Student: The target is an Immunity protein 30 domain-containing protein from Actinomycetes.

Target sequence: MSRQHIRLNRFGFAEYSDMNEIALAVDVDELAEVLGLIVELVFSEDSGLLDSLTDDAQSDFVVPLGMAAKMLEDGKYSTIELVSAACTVRYCAERHLSDFPGDLVQLLTRLPL

Starting minibinder: SEFFELRLFLDLVEPEAKVKGNKGIFRGKDGNLYRYKKDKLEEIKELLEEMLESDEVSEEEKEIAKEFLEVVEKAIEEIENQ

Predicted complex (target, then binder):
């Protein structure tokens, strides 16, 4: 079920009116794992995915994904921060899904929206 | 934290940007390129200014923020002058 009233904060991260309820319902380890798989897939030099992305996808999707990757690398984040990053990646990818390969789309659809 | 996302940005990219078209392009410490539209750069500028005025931010982090603010301001100016 999509979130019809998603707002991005000033830095472009997702905020929902029910973010706390989402955070209580998620499997934190699974969410971090799925987000990490997306990071690995997109930023792998062997995939060629970054070179295939449109200019709009580079701004819309790669930036929030890079931020999420840094967050995961640091390992210093709350459950709310993880959920926000994951929702942001999913939200920012939505306009580009038809241009993405199927394995990336499958991972992205496992992120909360 | 009020500056959580901004701190991720400061840790992700080098404090240098090149302008191409309407975007500031930062090189990430991970070797990737990150392309920021002007309106996003303006939000980052405002958040950097708030970080510099905060009593809860260390002087070391403020020096980093000052460096990035100069880079972001220059990038915005270059976009506006094209």
């Amino acid at each position: 079920m999509s979130r019809q009233h998603i707002r991005l904060n000033r830095f472009g991260f997702a905020e929902y009116s029910d973010m706390n309820e989402i955070a209580l319902a998620v499997d934190v380890d699974e969410l971090a794992e799925v987000l990490g798989l997306i990071v690995e897939l997109v930023f792998s030099e062997d995939s060629g995915l970054l070179d295939s992305l449109t200019d709009d996808a580079q701004s819309d999707f790669v930036v929030p994904l890079g931020m999420a990757a840094k967050m995961l690398e640091d390992g210093k984040y709350s459950t709310i921060e993880l959920v926000s990053a994951a929702c942001t990646v999913r939200y920012c990818a939505e306009r580009h899904l038809s241009d993405f390969p199927g394995d990336l789309v499958q991972l992205l659809t496992r992120l909360p929206l | 934290s009020e500056f959580f996302e901004l701190r991720l940005f400061l840790d992700l990219v080098e404090p240098e940007a090149k302008v191409k078209g309407n975007k500031g392009i930062f090189r990430g410490k991970d070797g990737n390129l990150y392309r920021y539209k002007k309106d996003k750069l303006e939000e980052i500028k405002e958040l950097l200014e708030e970080m510099l005025e905060s009593d809860e931010v260390s002087e070391e982090e403020k020096e980093i923020a000052k460096e990035f603010l100069e880079v972001v301001e220059k990038a915005i100016e270059e976009i506006e002058n094209q």

All structures here, and all verdicts on whether a mutation strengthens, weakens or preserves binding, are computed rather than measured.

In the first step, is the binder predicted to bind better or worse after E5Q?

Tutor: Worse. Glu5, in the binder's first helix, hydrogen-bonds to the target's Asn9 and rests against its Phe11 and Phe13. Glutamine still touches both rings but loses the hydrogen bond, perhaps because a neutral amide is a weaker acceptor than a carboxylate. Salt bridges to the target's Asp60 and Arg10 also disappear elsewhere. The starting design remains the baseline.

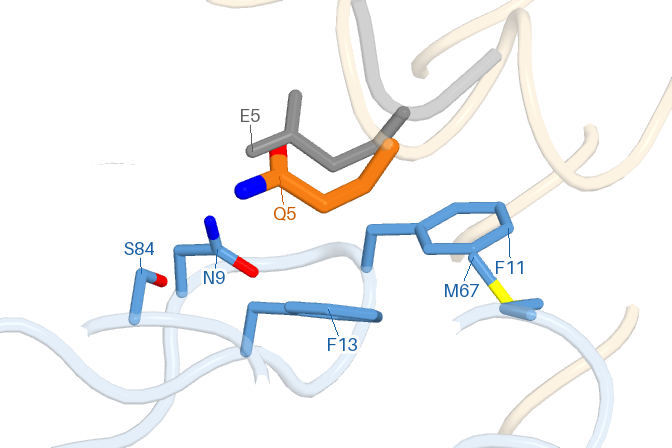
E5Q near the target's Asn9, Phe11 and Phe13, with the old side chain gray, the new one orange and target residues blue. These views use one predicted model apiece and draw its polar contacts as dashes; some don't hold up in repeat predictions, and the text doesn't count them.

Student: Does E43V weaken predicted binding?

Tutor: No, it makes it far stronger. Glu43, in the binder's second helix, forms a salt bridge with the target's Arg10. Valine gives that up but still leans on the arginine, whose long stem can suit a nonpolar neighbor. Meanwhile, the binder's Lys23, Arg35 and Lys40 gain hydrogen bonds to the target's Asp55, Ser59 and Phe11, respectively, so the benefit may come from better overall seating. E43V joins the baseline.

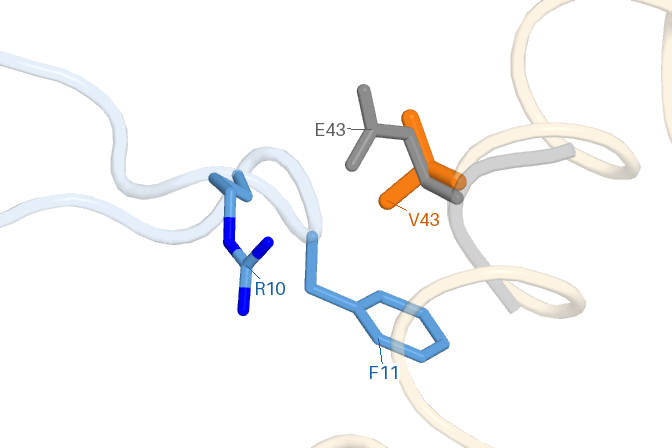
E43V beside the target's Arg10 and Phe11.

Student: Gain, loss or no change from L33A?

Tutor: Essentially no change is predicted. Leu33, on the binder's third strand, only grazes the target's Gln58, as does alanine, so there is little packing to lose. Hydrogen bonds to the target's Ser59 drop out elsewhere at no evident cost. The baseline keeps leucine.

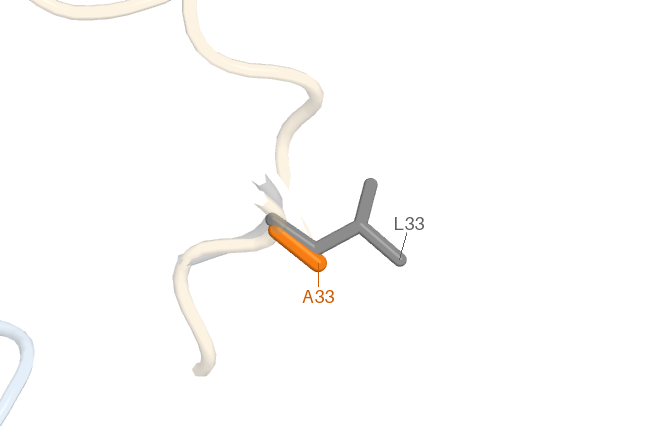
L33A, with no target residue close enough to be drawn.

Student: Would the binder bind better or worse after E5W?

Tutor: Neither, it is expected to be similar. Tryptophan loses the hydrogen bond to the target's Asn9 but keeps contact with Phe11 and Phe13, and its broad ring reaches the target's Met67, Met71, Ser84 and Ala85. That extra packing may repay a loss that glutamine could not. Glu5 stays.

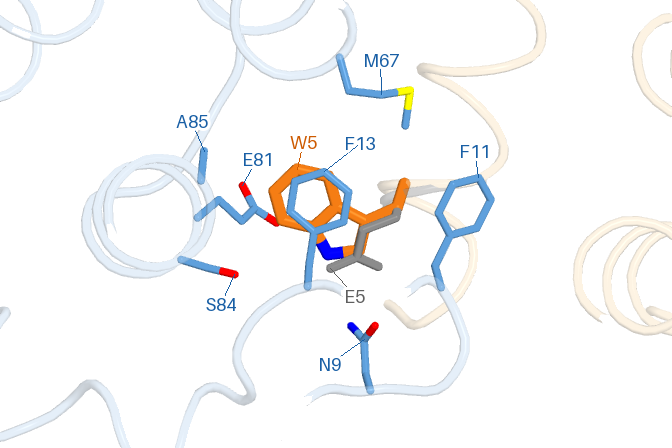
E5W among the target's Asn9, Phe11, Phe13, Met67, Ser84 and Ala85.

Student: Does D11P make this a weaker binder?

Tutor: Yes, far weaker by prediction. The binder's Asp11 lies against the target's Lys70 and near the like-charged Asp74, so removing its charge might look attractive. But proline lacks the backbone hydrogen that a helix needs and probably distorts the first helix. The variant cannot be placed reliably on the target, so its contacts are unknown, and Asp11 is retained.

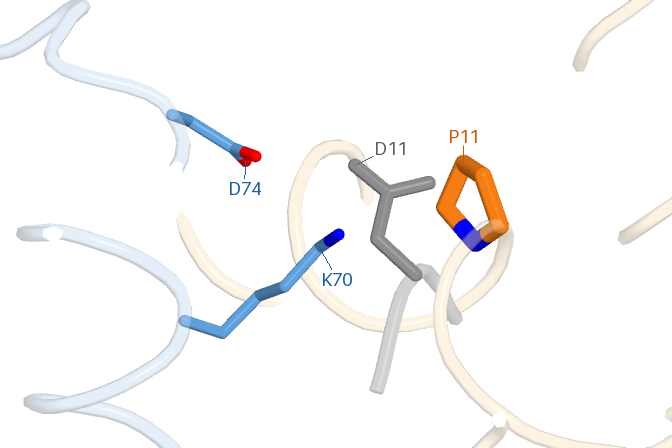
D11P laid onto the baseline's pose, near the target's Lys70 and Asp74.

Student: Is Y34F a gain, a loss or no change?

Tutor: A large predicted loss. Tyr34, on the binder's third strand, sits against the target's Phe43, Val62, Val63 and Gly66, and phenylalanine touches the same residues. The binder's Lys23 and Arg35 lose hydrogen bonds, but similar losses are tolerated in earlier steps. The hydroxyl seems to matter in a way the contacts do not explain. Tyrosine stays.

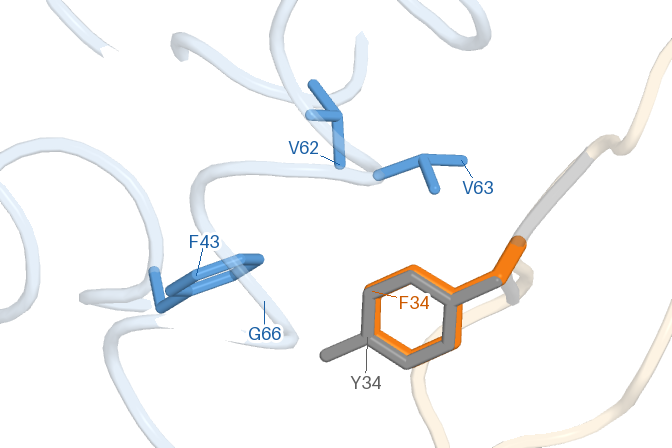
Y34F against the target's Phe43, Val62, Val63 and Gly66.

Student: Would binding be better or worse with L33K?

Tutor: Neither, the prediction is about the same. Lysine, like leucine, hardly reaches the target's Gln58, and the loss of hydrogen bonds from the binder's Lys23 again seems tolerable. With both a small and a charged replacement accepted, position 33 probably contributes little to the interface. The baseline is unchanged.

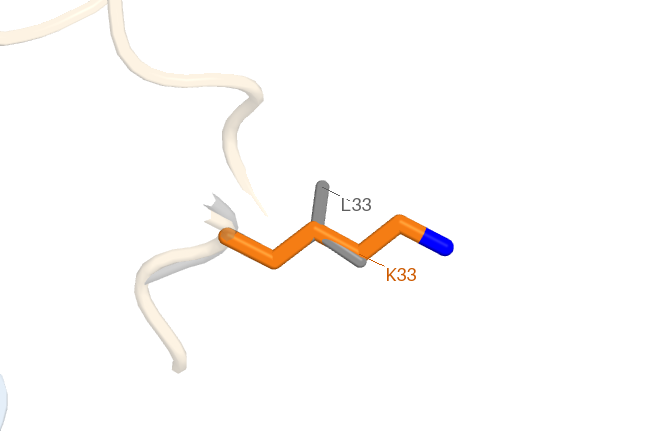
L33K, with no target residue near enough to appear.

Student: Does L47W weaken the binder's hold on the target?

Tutor: Yes, the computed binding is much weaker. Leu47, in the binder's second helix, nestles against the target's Arg10 and Phe11. With tryptophan, no dependable bound arrangement emerges. It is still hydrophobic, but its rigid double ring may be too large for the space, so Leu47 remains.

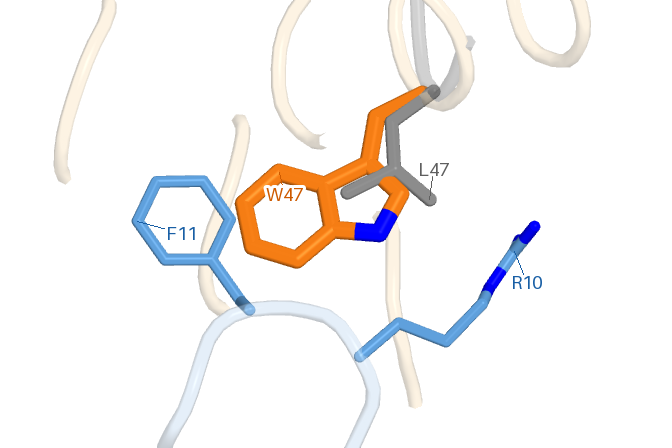
L47W superimposed on the baseline's pose, beside the target's Arg10 and Phe11.

Student: Gain, loss or no change from I44F?

Tutor: A heavy loss is predicted. Ile44, about a helical turn from Leu47 in the binder, also touches the target's Phe11. Pairing aromatic rings can be favorable, but only where there is room, and phenylalanine may crowd either the target or the binder's own core. The modelled complex is too uncertain to say which. The baseline keeps isoleucine.

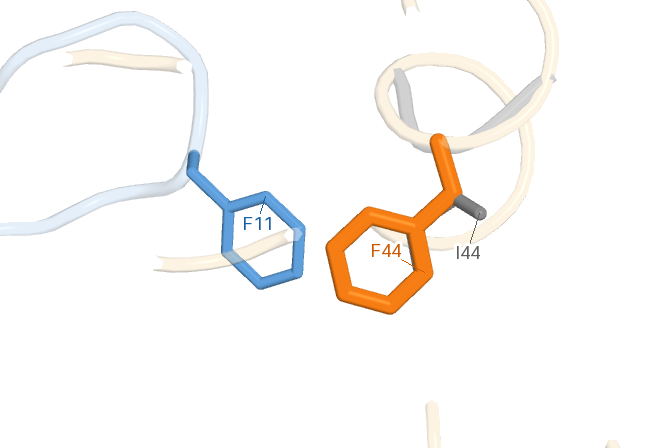
I44F laid onto the baseline's pose, next to the target's Phe11.

Student: Would the binder do better or worse after N32L?

Tutor: Worse, according to the prediction. Asn32, on the binder's third strand, contacts the target's Phe43. Leucine keeps that contact and adds the target's Leu50, which looks like a good hydrophobic match, so the contacts do not account for the decline. Touching more of the target is not automatically a benefit, and Asn32 stays.

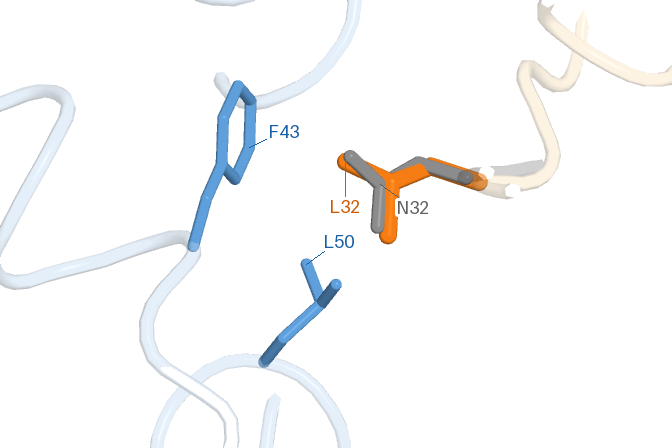
N32L near the target's Phe43 and Leu50.

Student: Is the binder weaker with L12F?

Tutor: Yes, it is modelled as weaker. Leu12, in the binder's first helix, fits against Gly66 and Met67 on a target helix. Phenylalanine stays over Gly66 but trades Met67 for Lys70. Elsewhere, the binder's Phe9 picks up that methionine and its Asp11 forms a salt bridge with that lysine, apparently without making up the difference. Leucine's shape probably fits this surface better, and it is kept.

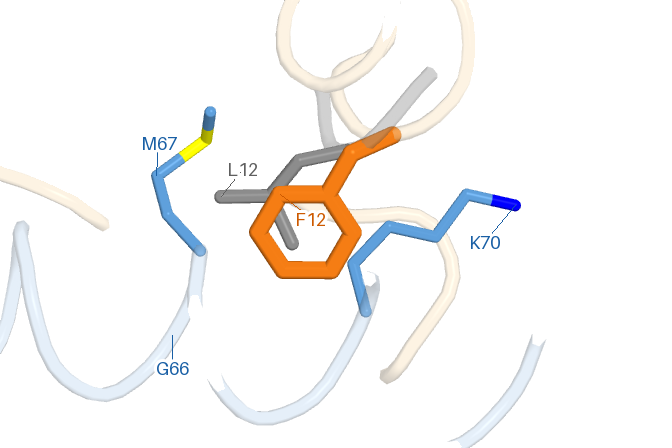
L12F beside the target's Gly66, Met67 and Lys70.

Student: Does L6R bring a gain, a loss or no change?

Tutor: A large loss in predicted binding. The binder's Leu6 is another of the nonpolar side chains around the target's Phe11. Arginine would bring a long, charged group into that cluster, where shedding its water is likely to be costly. No trustworthy placement of the variant is available to check this. Leu6 stays.

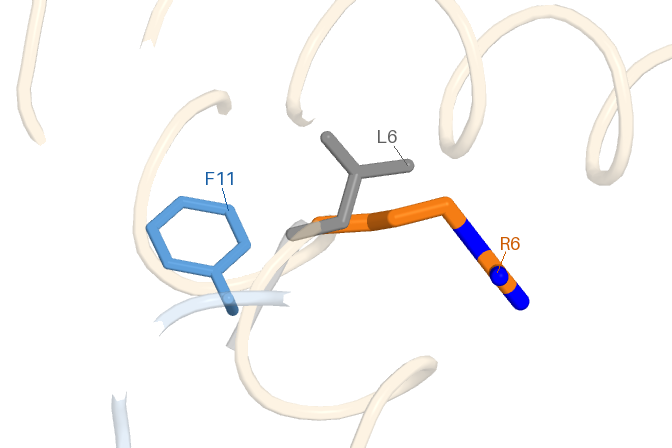
L6R overlaid on the baseline's pose, by the target's Phe11.

Student: Would the binder bind better or worse after Y36V?

Tutor: Better, in the prediction. Tyr36, on the binder's third strand, presses against the target's Val63, whereas valine only brushes it. The binder's Phe9 regains contact with the target's Met67, while the backbone of its Arg35 loses a hydrogen bond to the target's Ser59. Valine is well suited to strands, and its smaller size may let neighboring residues settle more comfortably. The baseline now carries E43V/Y36V.

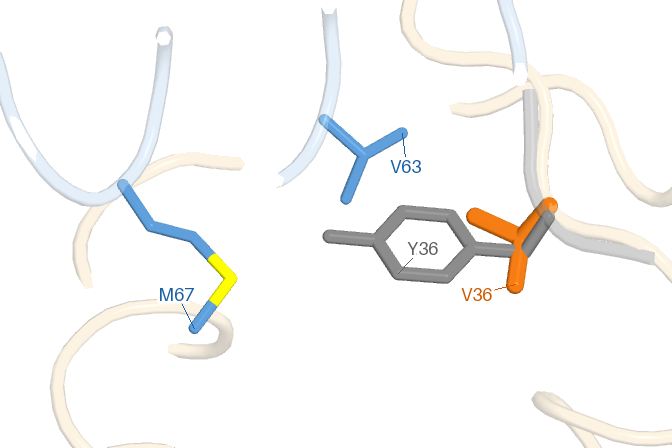
Y36V near the target's Val63 and Met67.

Student: Does E50D make it a weaker binder?

Tutor: No, expected binding is about unchanged. Glu50, in the binder's second helix, forms a salt bridge with the target's Arg10, and the shorter aspartate preserves it, although the binder's Val43 loses touch with that arginine. Either acid seems able to reach so flexible a partner. The baseline keeps Glu50.

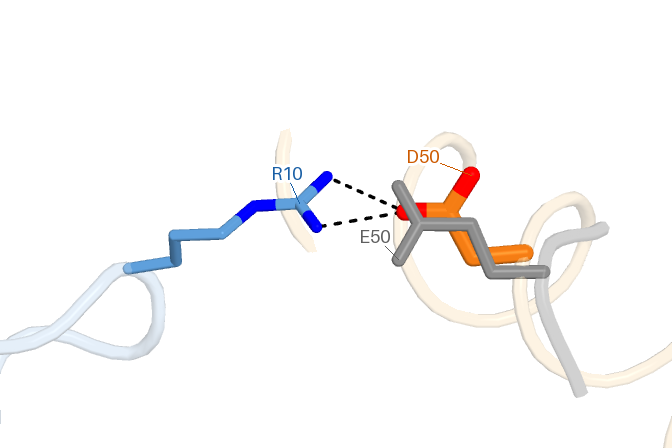
E50D beside the target's Arg10.

Student: Gain, loss or no change from I44V?

Tutor: No real change is predicted. Valine is branched and nonpolar like isoleucine, just a carbon smaller, and it still meets the target's Phe11. Together with I44F, this suggests that the position accepts a little trimming much more readily than added bulk. Ile44 is retained.

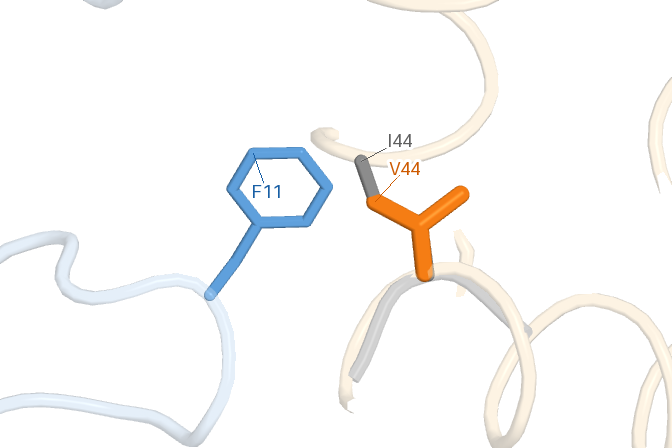
I44V next to the target's Phe11.

Student: Would binding be better or worse after L47K?

Tutor: Far worse, as modelled. In this baseline, the binder's Leu47 rests against the target's Arg10. Lysine contacts the target's Phe11 instead, and a new salt bridge from the binder's Glu46 to Arg10 does not rescue it. A positive charge is probably unwelcome between an arginine and a hydrophobic cluster. Given L47W too, the position appears to need both moderate size and nonpolar character, and leucine stays.

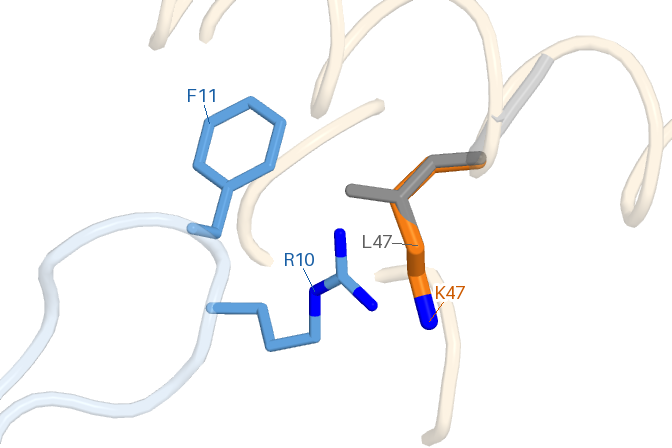
L47K near the target's Arg10 and Phe11.

Student: Which design comes out best overall?

Tutor: The one carrying Y36V/E43V. It is predicted to bind far better than the starting design, and its interface is modelled with confidence.

Its sequence: SEFFELRLFLDLVEPEAKVKGNKGIFRGKDGNLYRVKKDKLEVIKELLEEMLESDEVSEEEKEIAKEFLEVVEKAIEEIENQ

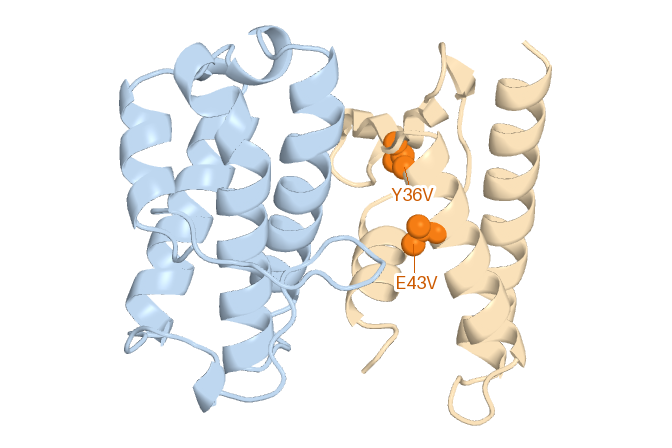
The whole final complex, with the target pale blue, the binder pale orange and the Y36V/E43V side chains as orange spheres.

Student: So what does this target want from a binder?

Tutor: The predictions favor a snug, nonpolar surround for the target's loop at Arg10 and Phe11. The binder's Leu6, Phe9 and Ile44 meet the phenylalanine, with valine also acceptable at 44. Its Val43 and Leu47 lie against the arginine, while either acid at 50 supplies a salt bridge. At binder position 5, glutamate with its hydrogen bond and tryptophan with its wider packing both fare better than glutamine.

Along the target's helix from Val62 to Met71, the binder's Phe4, Leu8, Leu12 and Tyr34 provide the packing. The predictions prefer leucine to phenylalanine at 12 and strongly prefer tyrosine to phenylalanine at 34. On the binder's third strand, they also favor a small valine at 36 and asparagine over leucine at 32, while 33 is tolerant. Its Arg35 and Lys37 add polar contacts, the first with the target's Gln58 and the second with Asp56 and Asp60, though no step tests them directly.

What the predictions disfavor most, besides removing Tyr34's hydroxyl, is a bulky ring at binder position 44 or 47, a positive charge at 6 or 47, and proline at 11 in the first helix.